# Side-chain replacements in a minibinder against nucleoside 2-deoxyribosyltransferase

The target is a bacterial nucleoside 2-deoxyribosyltransferase.

Target sequence: MIRHVRFNWWGSMRFFIAGIIQGSISELEIHSQEYRIRIREMLKNHFPEAGVFCPIEHHPNSLHYAFEKGQRTFFDLMARAGEADVLVAFLPEASMGTAIEMWEAFQHGRVVLAISPLKENWVVKFLTDAVVNSLEDLEDFITSGELDMLIERKRSSRQQ

Starting binder sequence: GKLSFDNPDDEKELERRFAELADFFKRMEKGGKESAKAGDATEEDMEAFFSEMRRFSDFLDRFR

The predicted pose of the binder on its target:
Amino acid sequence: MIRHVRFNWWGSMRFFIAGIIQGSISELEIHSQEYRIRIREMLKNHFPEAGVFCPIEHHPNSLHYAFEKGQRTFFDLMARAGEADVLVAFLPEASMGTAIEMWEAFQHGRVVLAISPLKENWVVKFLTDAVVNSLEDLEDFITSGELDMLIERKRSSRQQ
Amino acid sequence: GKLSFDNPDDEKELERRFAELADFFKRMEKGGKESAKAGDATEEDMEAFFSEMRRFSDFLDRFR
Repeated sequence: MIRHVRFNWWGSMRFFIAGIIQGSISELEIHSQEYRIRIREMLKNHFPEAGVFCPIEHHPNSLHYAFEKGQRTFFDLMARAGEADVLVAFLPEASMGTAIEMWEAFQHGRVVLAISPLKENWVVKFLTDAVVNSLEDLEDFITSGELDMLIERKRSSRQQ
Repeated sequence: GKLSFDNPDDEKELERRFAELADFFKRMEKGGKESAKAGDATEEDMEAFFSEMRRFSDFLDRFR
């Protein structure tokens, strides 16, 4: 069994699943929660040693946070986004919170991958290393080895 | 200087900066629709986007 070790950067990659955490609302919000599970499964199947960080697992009650705790949580998530090797953003619609996390990853030279139909949205267009249109396309991007090549290319660039 | 969550004036400034960024994203979304008709974002659009993101990011860095 491969163990997730948060302090062993040499032994595993870290993925950050970005997306807005929505409260209980319409059917659309229910589907957005399922995308996190789907993405996690795809990543773990292909990268069994990888750590996968999902904000909702660490902050399931964030909608009830007092303002001060909400602010601190926001900054903690930004830091984690910038420290991940790969940020995976699910963007069926525009999201400022997701955009800020993508910016942090971008600024730190991390791989930024989006699942989004918003090909003309500036966040999707300017901050990503790759964009796929659906979770099915993401699965193909991962299983084909395209994500592996993107990660290796990014590592080479940071060493220069 | 540095900003603090314990300082009410700094919290108000943070709220103001979030509101400014939200307004920028709304304008960017409208501009993106116009660029889709033309097929490309302009160089000015890209420079404005990165300038605003850096401005916001520089502000956040003052909270550590």

All structures and outcomes here are computed rather than measured, with each effect judged by comparing predicted interfaces.

1. Engineered into the starting design, which is the first parent, M53Q is predicted to loosen binding to the target greatly. In the parent, M53 on the binder's second helix lies against target W103. With glutamine there, the binder cannot be placed reliably, so there are no new contacts to read. A likely explanation is that a polar amide is a poor substitute for methionine's flexible, nonpolar chain against an indole ring. The parent keeps M53.

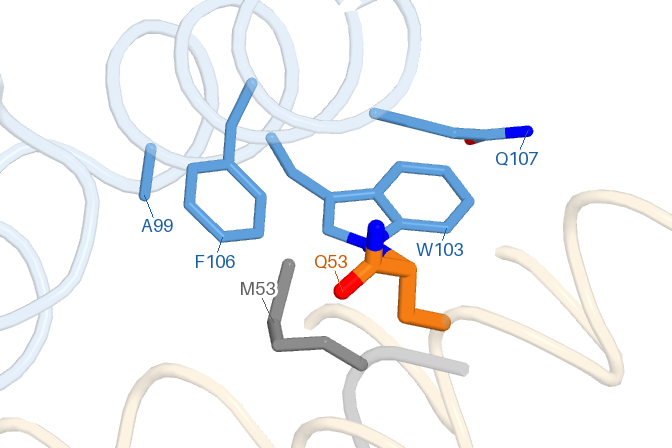
M53Q with target A99, W103, F106 and Q107, showing the old side chain in gray, the new one in orange and the target's residues in blue. Dashes in these pictures mark polar contacts in a single prediction; the text counts only contacts that most of the models share.

2. Versus the parent, the M46K variant is predicted to be the stronger binder. This second-helix position touches target F126 as either methionine or lysine. Lysine's hydrocarbon stem can rest on an aromatic ring while its charged tip stays in water, which may suit this spot, though the unchanged contact does not itself explain the gain. The variant becomes the parent.

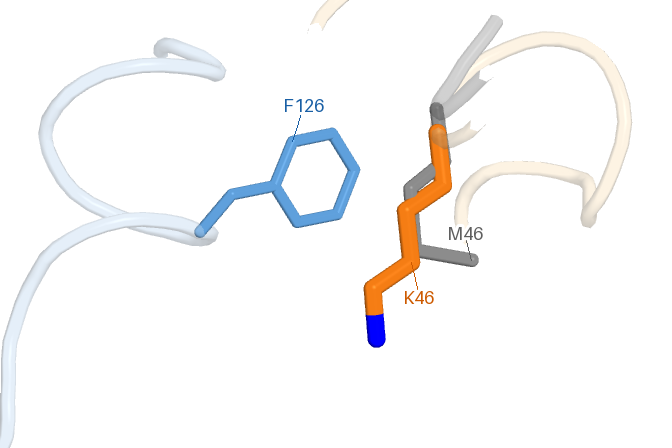
M46K beside target F126.

3. The A22W+F25Y variant's predicted engagement with the target fades. Both positions are on the binder's first helix. A22 only grazes target M96, whereas W22 leans on it. Binder F25 sits against target M96 and A99, while Y25 keeps M96, trades A99 for A94 and hydrogen-bonds to the backbone of target S95. The hydroxyl may draw the ring out of a good nonpolar seat, or the tryptophan may be too bulky, but the trial cannot separate these effects. Neither replacement is kept.

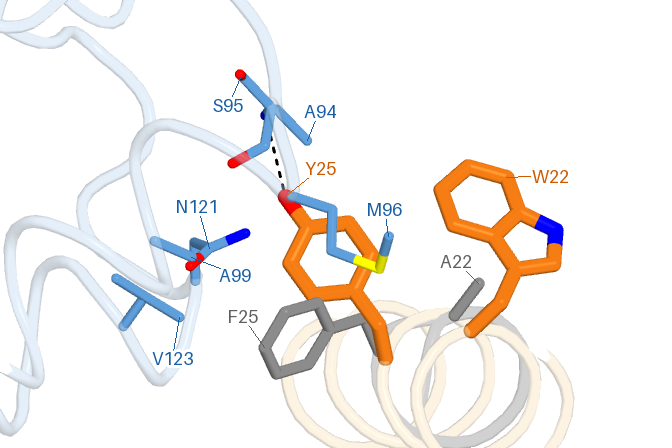
A22W+F25Y with target A94, S95, M96, A99, N121 and V123.

4. The G32E variant is modelled as a better binder than the parent. G32, on the first helix, has no side chain and hardly reaches target E120 and W122. Glutamate lies along target E120, N121 and W122 and forms a hydrogen bond to the W122 backbone. Elsewhere, binder D40 gains a salt bridge to target K125. The added surface and polar links plausibly outweigh the cost of putting an acid near target E120. G32E is carried forward.

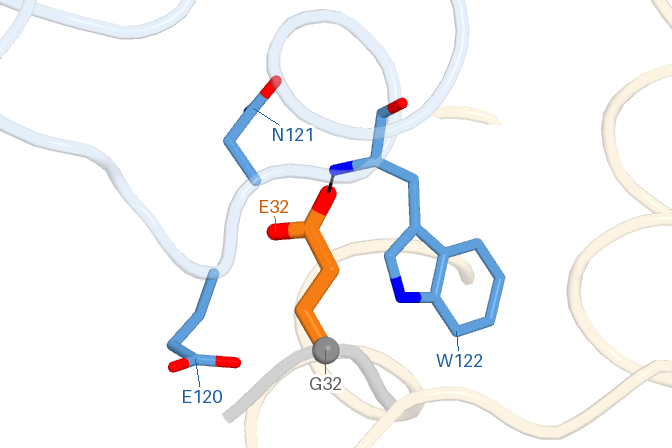
G32E with target E120, N121 and W122.

5. With M28Q, the binder's computed hold on the target loosens. Both the old and the new side chain at this first-helix position touch target W122. Binder F24 now meets that tryptophan too, but binder A36 loses target E120, and the salt bridge from binder R64 to target E104 disappears. As at position 53, an amide probably makes a poorer partner for tryptophan than methionine does, even though contact survives here. M28 stays.

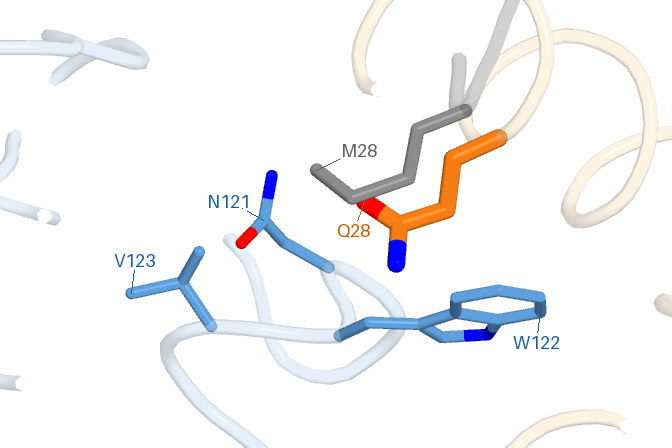
M28Q with target N121, W122 and V123.

6. The F49V variant is expected to bind the target about as well as the parent. From the second helix, F49 spans target W122, V123, F126 and L127, while the shorter valine reaches only W122 and F126. Meanwhile binder E11 gains a hydrogen bond to target Q71, binder D45 and M53 pick up target F126 and I100 respectively, and binder S57 sits less snugly against target W103. These adjustments may offset the missing ring, so a well-connected residue need not be indispensable. The parent retains F49.

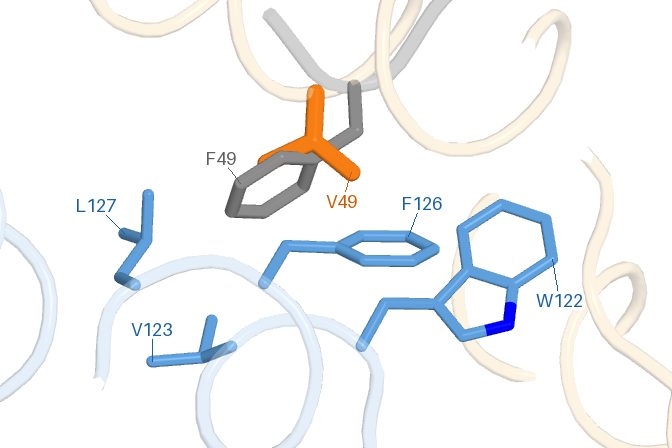
F49V with target W122, V123, F126 and L127.

7. Introduced into the parent, F5L tightens predicted binding to the target. Position 5 is in the loop before the binder's first helix. Phenylalanine there contacts target Q71 and F75, and leucine holds both while adding R72, although binder F50 slips off target L127. The smaller, branched side chain may fit this helical surface more comfortably while still giving target F75 a nonpolar partner. F5L joins the parent.

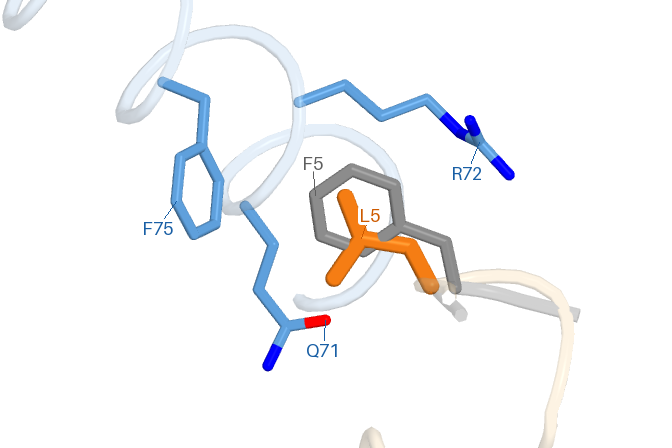
F5L with target Q71, R72 and F75.

8. Compared with the parent, the A22S variant is predicted to be about an equally good binder. In the current parent, A22 on the first helix rests against target M96, and serine does the same. The added hydroxyl is small and finds no new partner on the target, which is consistent with so little effect. Alanine is retained.

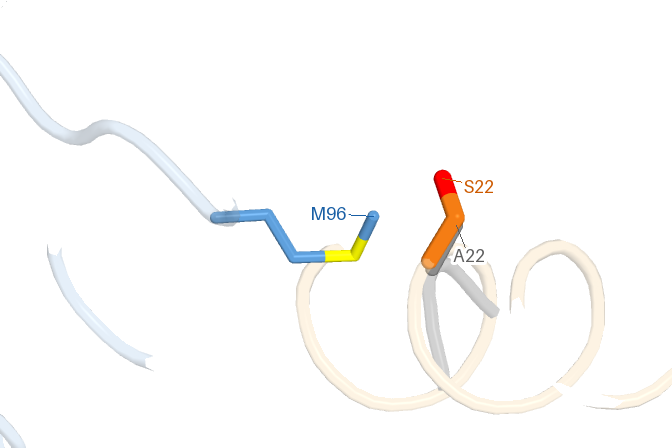
A22S beside target M96.

9. The F25D variant's engagement with the target is expected to weaken. The ring of binder F25 covers a nonpolar patch formed by target M96, A99 and V123. Aspartate reaches only M96, and binder A22 loses its own contact with that methionine. The replacement probably costs twice, by uncovering the patch and by bringing a charge to a surface that cannot make up for the water it sheds. The parent keeps F25.

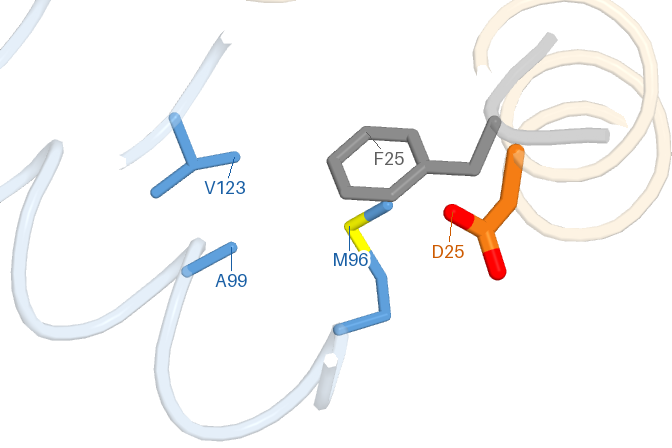
F25D with target M96, A99 and V123.

10. The E15F+A41V variant is modelled as roughly as good a binder as the parent. On the first helix, position 15 moves from target F67 to Q71. In the loop between the binder's helices, valine keeps alanine's contact with target F126 and adds W122. Binder E11 gains a hydrogen bond to target Q71 and binder F50 recovers target L127, but the salt bridge from binder D40 to target K125 is lost. Gains and losses may cancel, and neither replacement can be judged alone. The parent is unchanged.

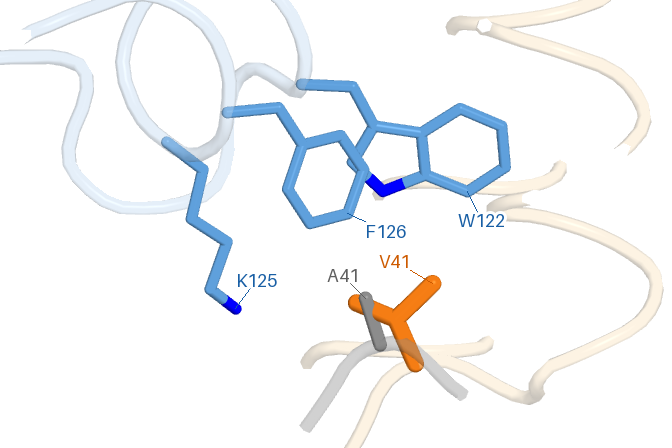
A41V with target W122, K125 and F126.

11. With G31E, the binder's predicted hold on the target is essentially unchanged. G31, on the first helix, only brushes target W122, whereas glutamate settles against it. Unlike its binder neighbour E32, it makes no hydrogen bond to the target. Any benefit of covering more of the tryptophan may be spent on holding a charge beside it. G31E is not carried forward.

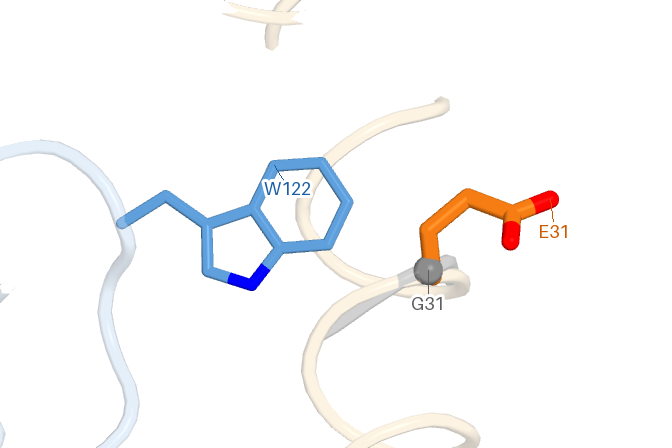
G31E beside target W122.

12. The D40W variant is expected to bind the target less tightly than the parent. D40, in the loop between the binder's helices, forms a salt bridge with target K125. Tryptophan cannot pair with that charge and scarcely meets the lysine. Binder L60 gains a contact with target M78, apparently too little to compensate. Since trial 10 loses the same bridge without a net penalty, poorly placed bulk in the loop may share the blame. D40 stays.

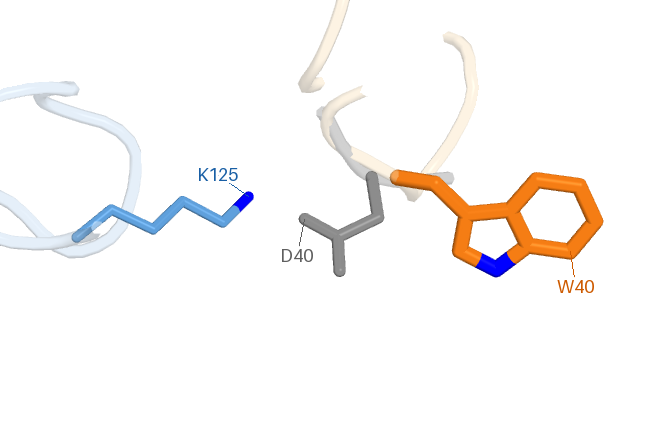
D40W beside target K125.

13. Built into the parent, E32H+R54V loosens computed binding to the target. Histidine at binder position 32 keeps target E120 but gives up N121, W122 and the backbone hydrogen bond. On the second helix, R54 only skims target W103 and Q107, while valine makes fuller contact with W103. Binder E29 gains a hydrogen bond to target N121 and binder F50 reaches target L127, but binder A36 leaves target E120. Losing the glutamate's interactions is a plausible cause, although R54V may also contribute. Both replacements are dropped.

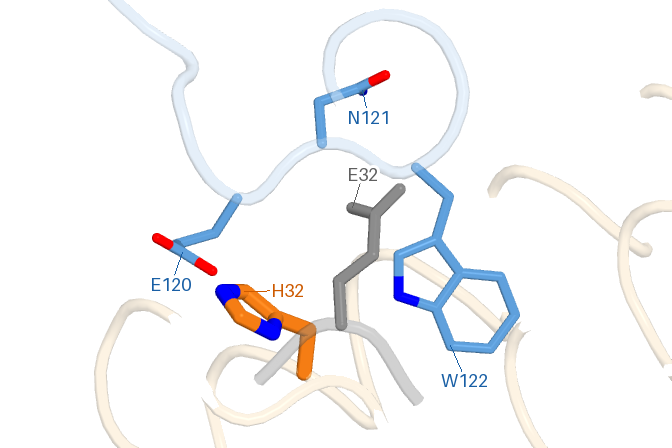
E32H with target E120, N121 and W122.

14. Versus the parent, the S57M variant is predicted to bind about equally well. S57, on the second helix, touches target W103 and hydrogen-bonds to it. Methionine gives up that bond but stretches across target I100, W103 and E104. Binder F18, F50 and L60 gain target M96, L127 and M78 respectively, while binder A22 loses target M96. This looks like an even exchange of a specific polar bond for broader nonpolar contact. The parent retains S57.

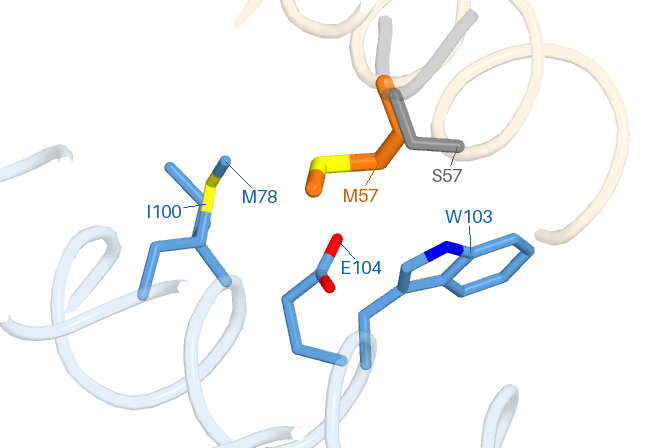
S57M with target M78, I100, W103 and E104.

15. The E32M variant's modelled engagement with the target fades. Methionine still lies against target N121 and W122, but it lacks the E120 contact and the hydrogen bond to the W122 backbone. The nearby stretch of binder also lets go: A36 loses target E120, D40 its salt bridge to target K125, and A41 its contact with target F126. Length alone therefore seems insufficient at position 32, and glutamate's hydrogen bond may help position this whole segment. E32 is kept.

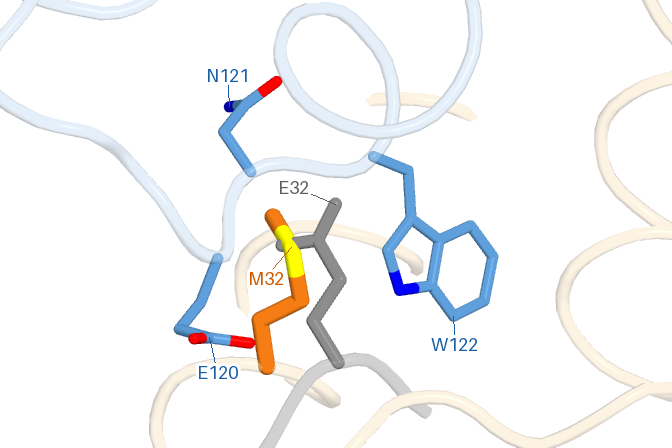
E32M with target E120, N121 and W122.

16. The G31L+A48L variant is computed to be a better binder than the parent. On the first helix, L31 rests against target W122, which glycine hardly reaches. On the second, A48 has no consistent target contact, and L48 just grazes the same tryptophan. Binder R64 also gains a contact with target F75. Leucine at 31 may cover the indole without the charge that glutamate brings in trial 11, and it favours a helix more than glycine does. L48 may help too, so the credit belongs to the pair, and both enter the parent.

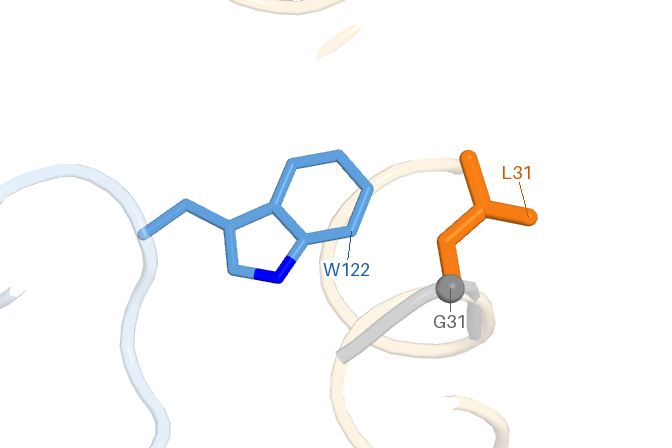
G31L beside target W122.

17. The A41Y variant is expected to bind the target about as well as the parent. Alanine at this loop position already touches target K125 and F126, and tyrosine has the same partners. Binder F50 regains target L127, binder S57 sits closer against target W103, and binder D40 is no longer near the like charge of target E120. These shifts look favourable, so the contacts do not explain the lack of improvement. A41 is retained.

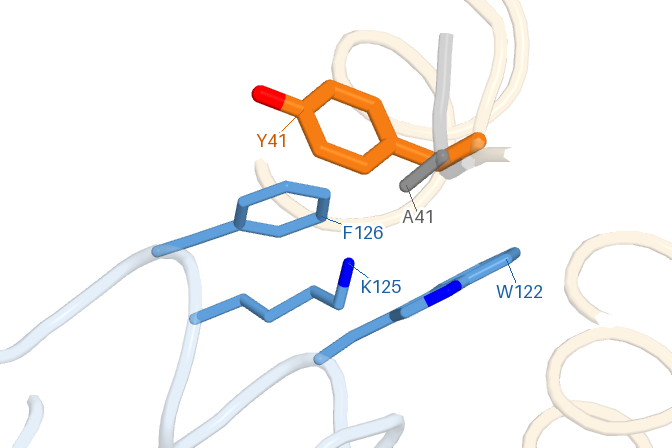
A41Y with target W122, K125 and F126.

The best design overall is the parent established in trial 16, which carries F5L+G31L+G32E+M46K+A48L. It is predicted to bind far better than the starting design, and its interface is modelled with confidence.

Final binder sequence: GKLSLDNPDDEKELERRFAELADFFKRMEKLEKESAKAGDATEEDKELFFSEMRRFSDFLDRFR

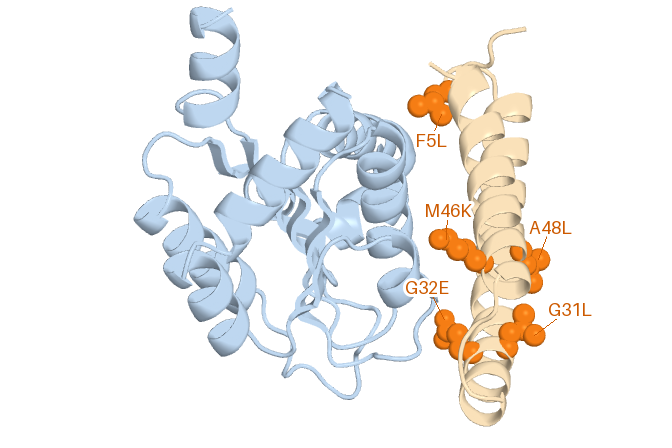
The whole final complex, with the target in pale blue, the binder in pale orange and the side chains that differ from the start as orange spheres.

Against this target, the predictions favour a largely nonpolar binder face supported by a few well-placed polar groups. They favour methionine at binder positions 53 and 28, against target W103 and W122 respectively, and phenylalanine at 25 over target M96, A99 and V123. Leucine suits binder position 5 beside target Q71, R72 and F75, as does the leucine pair at 31 and 48 near target W122. Binder F49 and F50 cover the region around target F126, although valine is tolerated at 49. Binder L14, F18, L60 and F63 line the region of target F74 and F75, and binder L21 and F56 meet target I100, but these positions, like 50, are untested.

Among polar residues, the predictions favour glutamate at binder position 32, hydrogen-bonded to the target W122 backbone, aspartate at 40 opposite target K125, and lysine over methionine at 46 beside target F126. They argue against glutamine at binder position 28 and especially 53, aspartate at 25, methionine at 32, tryptophan at 40, and the combinations A22W+F25Y and E32H+R54V. Larger side chains at binder positions 41 and 57 bring no clear predicted gain, so matching the chemistry of each target patch appears to matter more than simply touching more of it.